# Designing a minibinder for aldehyde dehydrogenase

The target is an aldehyde dehydrogenase from Pseudomonadota.

Target sequence: MADMFVVTEENRDDMSRKAGIFLYSETKLWLEDARVHRTDGPAIVSPDGVEHWYVRGTEVTRGVKALFSENKWPLAKGLDTDEKRARFAAQFLG

Starting binder sequence: MSEEEKEERKKMKKLIREAEKKFREILEEAKKAKTVEEVADEFLKLIFVLAEYAYSLKKFKFKKAARKYIRILHRLFDKYDAELQKLDEELKRQ

Predicted structure:
């Protein structure tokens, strides 16, 4: 499990932290290989409830919402089953 | 609508204008980028602006109005994110 790093104005320009989970102004951000990326949930989670999904720096939020809607999966439960994870991987990783 | 709410909406509109100015500045710097890493660094700045302004907007008393402006902020973020992704793709082709 990746460590979560608290970002402040004093350290936000330190780009050596290009992988892991970052917390800045109550927003969570997942990075991998210097790109916004997460495969088990939204890669940007805002405290206001808005979520953005990214795979290797590419936003896939609309595609994810469409996939969930087509299958009548509640978005709030995320990728909580093997079927959901397999369908996500097939569409966005593959 | 109360006079207090009208004043808060005015402040929220000002924050949106400030956020978009910062998004535009980040895009202009990203246009000067010569590597995909430089574009990725500018994209992180875009996320930090999103986080800062979402946090500030969340603090207003009139929560329905605040949610409206937070949604506007996220739509602006998506616009500039799309522009940065075009630059990233262009650099990858070089």
């Amino acid at each position: 499990m990746a460590d979560m790093f608290v970002v402040t104005e004093e350290n936000r320009d330190d780009m050596s932290r290009k992988a892991g989970i970052f917390l800045y102004s109550e927003t969570k951000l997942w990075l991998e290989d210097a790109r916004v990326h997460r495969t088990d949930g939204p890669a940007i989670v805002s405290p206001d409830g808005v979520e953005h999904w990214y795979v290797r720096g590419t936003e896939v939020t609309r595609g994810v919402k469409a996939l969930f809607s087509e299958n009548k999966w509640p978005l709030a439960k995320g990728l909580d089953t093997d079927e959901k994870r397999a369908r996500f991987a097939a569409q966005f990783l593959g | 609508m109360s006079e207090e709410e009208k004043e808060e909406r005015k402040k929220m509109k000002k924050l949106i204008r400030e956020a978009e100015k910062k998004f535009r500045e980040i895009l202009e710097e990203a246009k000067k980028a010569k590597t995909v890493e430089e574009v990725a660094d500018e994209f992180l700045k875009l996320i930090f602006v999103l986080a800062e302004y979402a946090y500030s907007l969340k603090k207003f008393k009139f929560k329905k109005a605040a949610r409206k402006y937070i949604r506007i902020l996220h739509r602006l973020f998506d616009k500039y994110d799309a522009e940065l992704q075009k630059l990233d793709e262009e650099l990858k082709r070089q």

Every structure and outcome here comes from a computer prediction, and none has been measured in a laboratory.

## The face of helix 2

If the binder carries F to T at position 43, does its binding to the target get stronger?

Prediction: No, binding stays about the same. In the starting design, the binder's F43 rests against the target's V36 and Y54, whereas the smaller threonine finds no lasting partner. The aromatic ring therefore seems to contribute little. The template, meaning the best design so far and the basis of each new variant, remains the starting sequence.

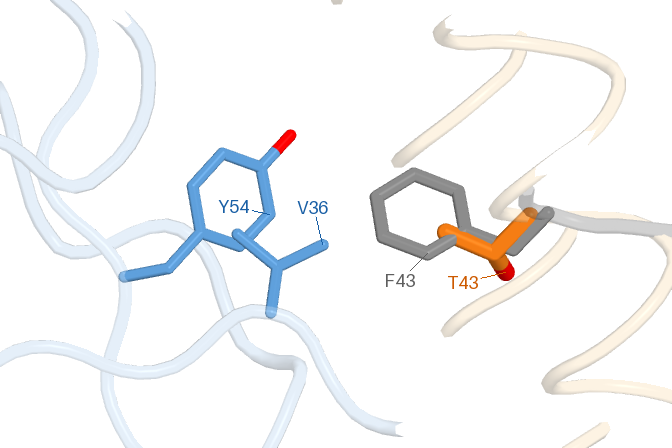
F to T at position 43, with the old side chain in gray, the new one in orange and the target's V36 and Y54 in blue. Here and below, any dashes link polar atoms that lie close in one sampled model; the discussion ignores those that don't recur across predictions.

Does E to Y at position 52 make the binder stick better?

Prediction: No, it makes binding worse. Although close to the target's negatively charged E9, the binder's E52 forms a salt bridge with the target's R12, and both touches and hydrogen-bonds to its Y24. The tyrosine variant cannot be placed reliably on the target. Losing the charge pairing probably costs more than easing the repulsion gains, and E52 stays.

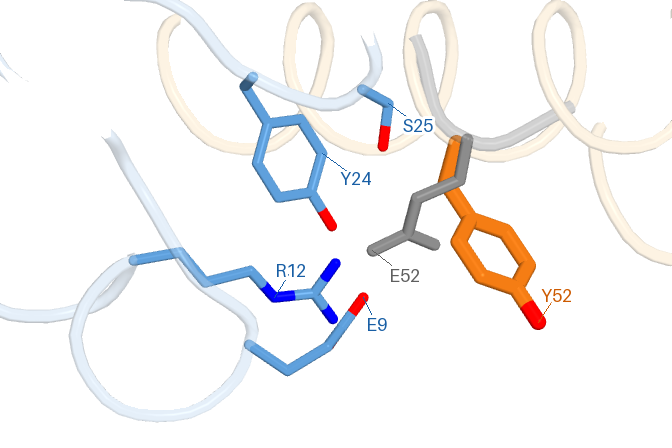
E to Y at position 52, with the target's E9, R12, Y24 and S25.

Does Y to K at position 55 disrupt the binder's association with the target?

Prediction: No, association is greatly promoted. Like the tyrosine, lysine lies against the target's loop residues S25 and E26, but its positive tip adds a salt bridge to E26. The binder's K58 gives up its own bridge to that glutamate, and the binder's F48 gains contact with the target's M15. Combining packing and complementary charge in one side chain plausibly explains the gain. This variant becomes the template.

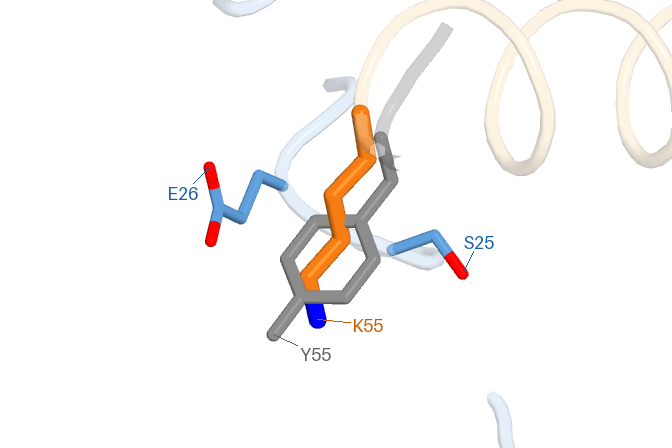
Y to K at position 55, beside the target's S25 and E26.

## The target's loops at R35 and E26

True or false: compared with the template, D to W at position 88 changes binding very little.

Prediction: False; binding deteriorates. On helix 3, the binder's D88 forms a salt bridge with the target's R35. Tryptophan leans on that arginine but has no negative charge to offer, which may account for the decline. A hydrogen bond from the binder's Q85 to the backbone of the target's G57 also disappears. The template keeps D88.

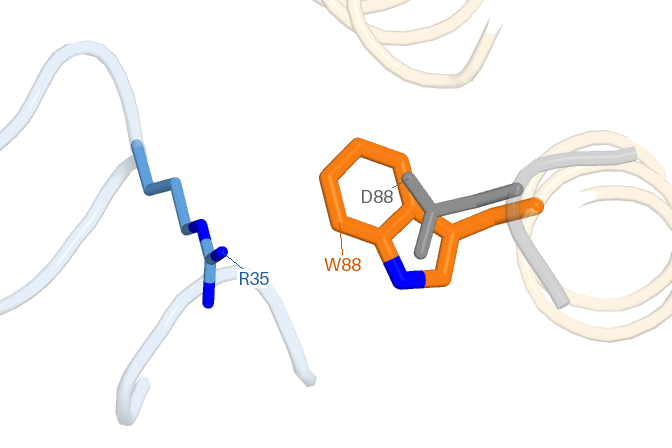
D to W at position 88, beside the target's R35.

Would K to R at position 55 hurt the binder's grip on the target?

Prediction: Yes, it weakens binding. Arginine preserves both the packing against the target's S25 and E26 and the salt bridge to E26, so the local contacts do not explain the result. Farther away, the binder's Q85 loses its hydrogen bond to the target's G57, with uncertain significance. Positive charge alone is apparently not enough to match lysine, which is retained.

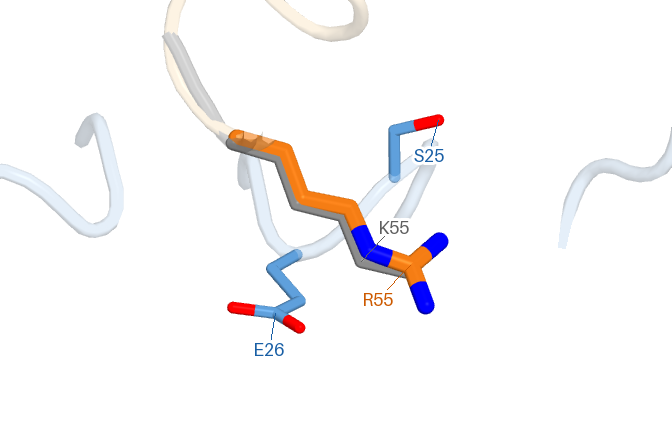
K to R at position 55, with the target's S25 and E26.

If the binder carries K to N at position 55, does binding get stronger?

Prediction: No, it weakens sharply. Asparagine hydrogen-bonds to the target's S25 and still touches its E26, but the salt bridge is gone, as is the bond between the binder's Q85 and the target's G57. A short, neutral side chain appears to be a poor substitute for lysine beside this acidic loop. The template is unchanged.

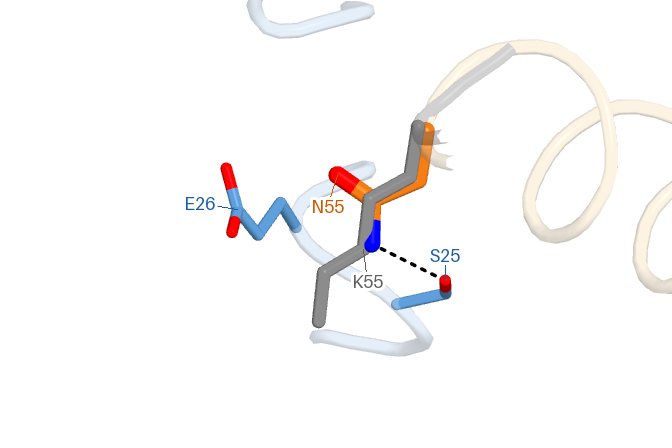
K to N at position 55, with the target's S25 and E26.

## Around the target's H52 and Y54

In your view, does H to M at position 74 help the binder stick?

Prediction: No, it makes binding much worse. In the template, H74 on the binder's helix 3 hydrogen-bonds to the target's D48 and H52 and nestles against the target's strand residues V50 and H52. With methionine, no dependable bound arrangement emerges. Its flexible, nonpolar chain presumably cannot replace a ring that supplies both shape and hydrogen bonds, so H74 remains.

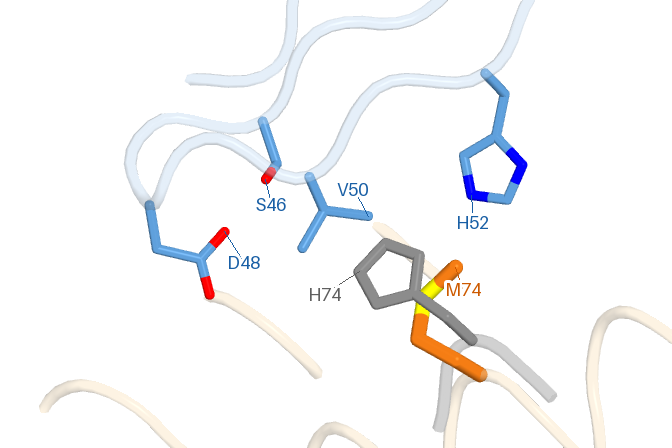
H to M at position 74, with the target's S46, D48, V50 and H52.

Does D to W at position 81 disrupt association with the target?

Prediction: Yes, association is severely disrupted. The binder's D81, also on helix 3, touches and hydrogen-bonds to the target's Y54, despite the like charge of the target's E59 nearby. The variant's placement is too uncertain for contacts to be read. Loss of the hydrogen bond is one possible cause, and tryptophan's bulk may add to it. The mutation is dropped.

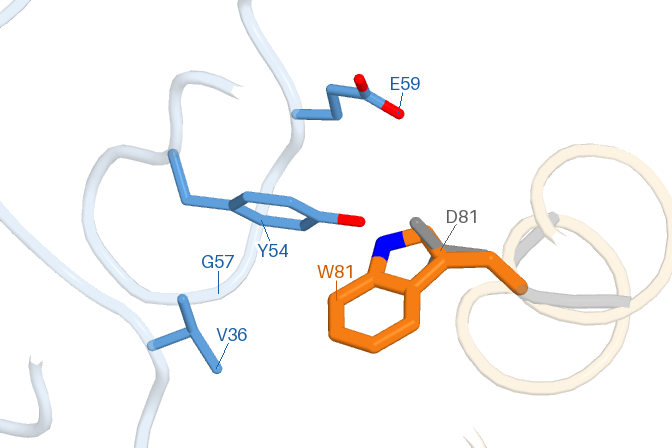
D to W at position 81, with the variant overlaid on the earlier design's pose and the target's V36, Y54, G57 and E59 shown.

True or false: F to R at position 43 changes binding very little relative to the template.

Prediction: False; binding improves. This helix 2 position trades its packing against the target's V36 and Y54 for a hydrogen bond to the backbone of the target's G57, while the binder's Q85 loses its bond to that residue. Since removing the ring with threonine makes little predicted difference, the gain probably comes from something arginine adds, such as a long reach to the backbone. The new template carries both R43 and K55.

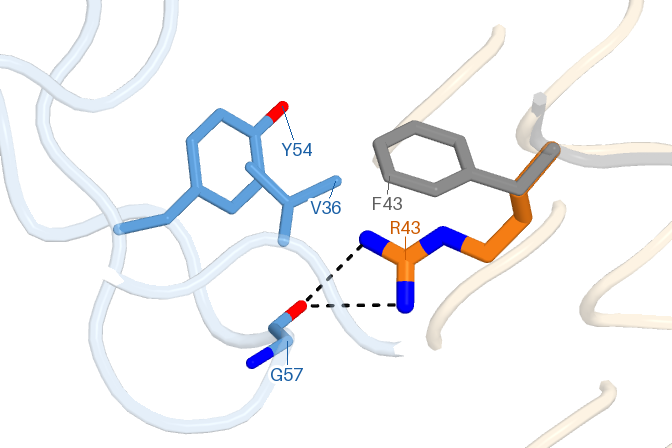
F to R at position 43, with the target's V36, Y54 and G57.

## Helix 3 and the acidic loops at D48 and E26

Would A to K at position 65 loosen the binder's grip?

Prediction: No, binding should hold steady. Neither alanine nor lysine at this helix 3 position makes persistent contact with the target. An added positive charge seems to achieve little without a partner, and the template keeps A65.

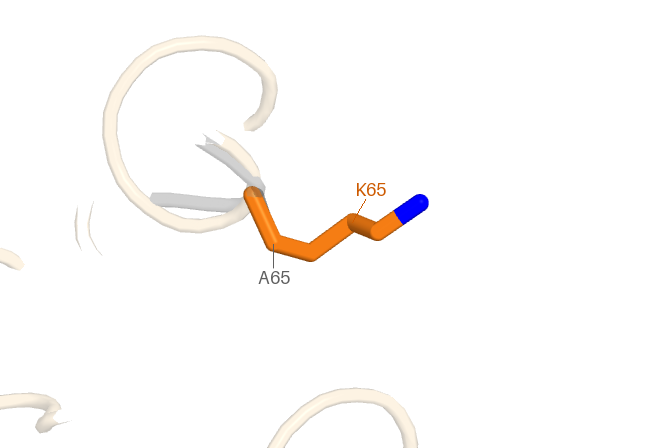
A to K at position 65, with no target residue close enough to be drawn.

With I to S at position 70, would binding get stronger?

Prediction: No, it stays about the same. The binder's I70, on helix 3, sits against the target's D48. Serine keeps that contact and adds a hydrogen bond to it, while the binder's K58 regains a salt bridge with the target's E26. These gains may merely offset the loss of isoleucine's larger surface. The mutation is not carried forward.

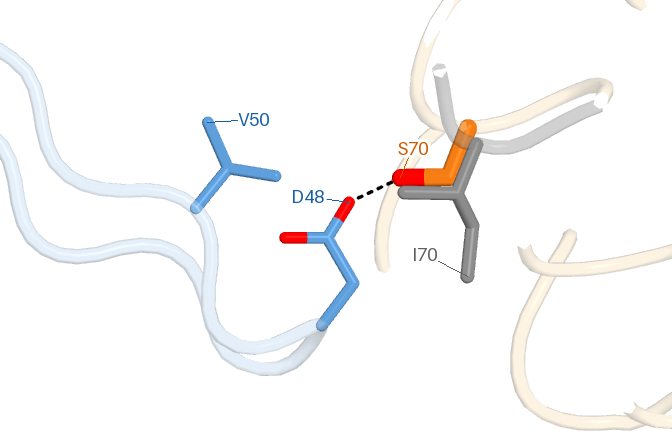
I to S at position 70, with the target's D48 and V50.

Does K to E at position 55 make the binder hold on better?

Prediction: No, it makes binding far worse. Lysine lies along the target's S25 and E26 and pairs with the charge of E26, whereas the glutamate variant yields no trustworthy model of the complex. Reversing the charge likely turns attraction into repulsion. The template keeps K55.

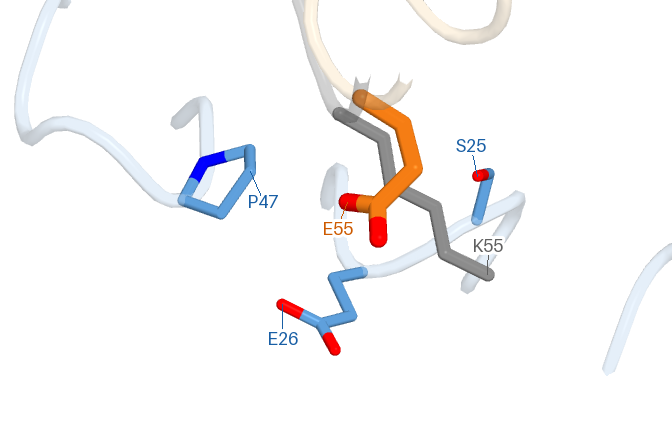
K to E at position 55, with the target's S25, E26 and P47.

Does H to I at position 74 interfere with association?

Prediction: Yes, association is badly disrupted. Histidine fits against the target's D48, V50 and H52, hydrogen-bonding to D48 and H52. Isoleucine's side chain cannot make such bonds, and where this variant sits is unresolved. Together with the methionine variant, this suggests that hydrophobic bulk alone does not satisfy the site. The binder's H74 stays.

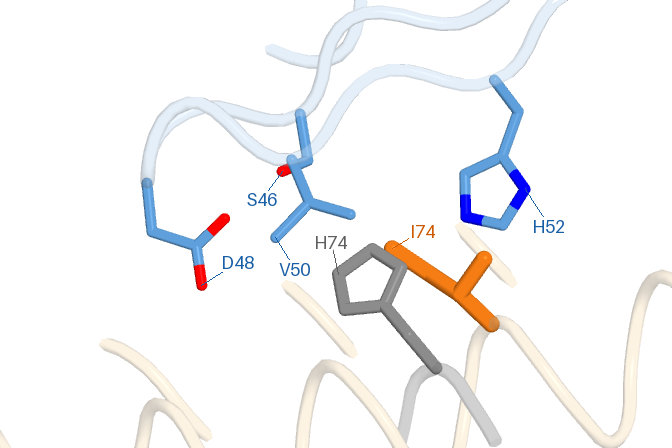
H to I at position 74, with the target's S46, D48, V50 and H52.

True or false: I to V at position 70 leaves binding close to that of the template.

Prediction: False; binding deteriorates. Valine touches the target's D48, as isoleucine does, but the salt bridge to the target's E26 passes from the binder's K55 to its K58. The serine variant gains the K58 bridge without sacrificing that of K55, so this indirect loss may matter more than side-chain size. The template keeps I70.

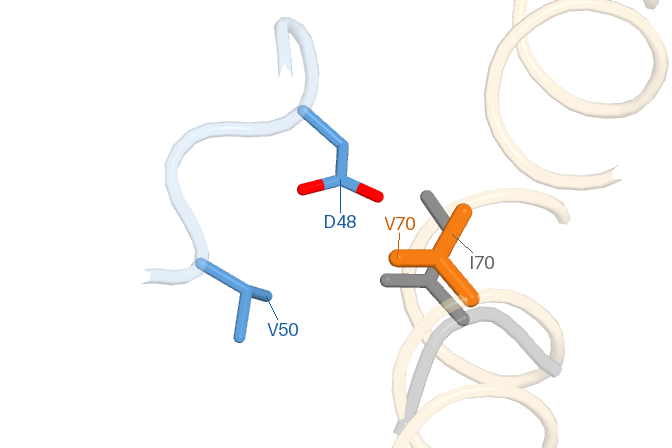
I to V at position 70, with the target's D48 and V50.

## Across the interface, from the target's Y54 to its S25

Would D to I at position 81 hurt the binder's grip?

Prediction: Yes, it weakens binding greatly. Isoleucine rests against the target's Y54 but lacks aspartate's hydrogen bond to it. The binder's R43 shifts its backbone hydrogen bond from the target's G57 to A34 and approaches the target's positively charged R35. The binder's I47 loses touch with the target's I44, and the binder's K55 loses its bridge to the target's E26, although the binder's H74 gains a hydrogen bond to the target's S46. Such scattered changes suggest that the aspartate helps seat the whole binder. It is retained.

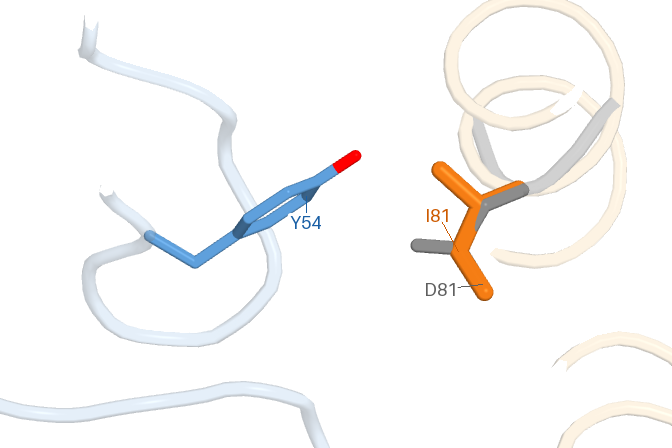
D to I at position 81, with the old binder overlaid on the new pose and the target's Y54 shown.

If the binder carries L to H at position 44, does binding strengthen?

Prediction: No, it becomes much weaker. L44 on the binder's helix 2 meets the target's M15 in the template, and the target's L31 in the starting design. The histidine variant has no well-defined position on the target. Both of leucine's partners are hydrophobic, so a polar ring is probably a poor fit here. The template keeps L44.

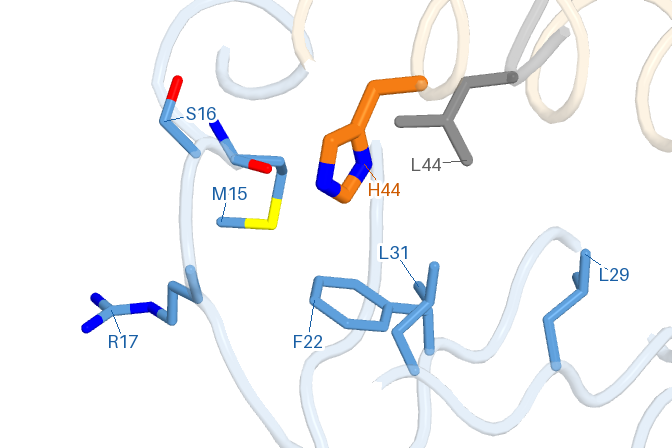
L to H at position 44, with the target's M15, S16, R17, F22, L29 and L31.

Now that the template carries R43, does K to N at position 55 make the binder stick better?

Prediction: No, binding is again far worse. Asparagine hydrogen-bonds to the target's S25 but gives up lysine's packing and its salt bridge with the target's E26. The binder's H74 also loses its packing against the target's D48 and H52. The preference for lysine thus appears to hold with either F or R at position 43, and the mutation is left out.

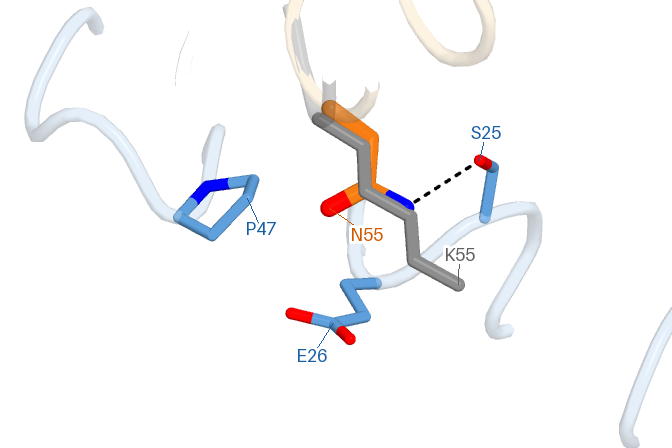
K to N at position 55, with the target's S25, E26 and P47.

## The interface as a whole

The best design carries Y to K at position 55 and F to R at position 43. It is predicted to bind far better than the starting binder, and its interface is modelled with confidence.

Final binder sequence: MSEEEKEERKKMKKLIREAEKKFREILEEAKKAKTVEEVADERLKLIFVLAEYAKSLKKFKFKKAARKYIRILHRLFDKYDAELQKLDEELKRQ

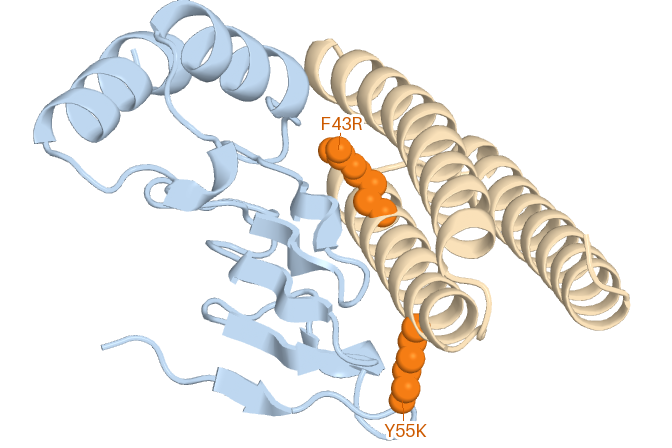
The whole final complex, with the target in pale blue, the binder in pale orange and the side chains that differ from the start as orange spheres.

On the binder's helix 2, the predictions favor lysine at position 55 opposite the target's E26, arginine at 43 reaching the backbone of the target's G57, and glutamate at 52 paired with the target's R12 and Y24. They also favor hydrophobic leucine at 44, against the target's M15. The binder's I47, F48 and A51, along with its F77 on helix 3, supply further modelled packing, though no variant tests them.

On helix 3, the predictions favor side chains that hydrogen-bond: histidine at 74 for the target's D48 and H52, and aspartate at 81 for the target's Y54. Position 70 accepts isoleucine or serine better than valine, position 88 prefers aspartate to tryptophan, and position 65 tolerates alanine or lysine.

For predicted binding, the changes most worth avoiding are hydrophobic replacements at binder positions 74 and 81, histidine at 44, and a short neutral or an acidic side chain at 55, where even arginine falls short of lysine.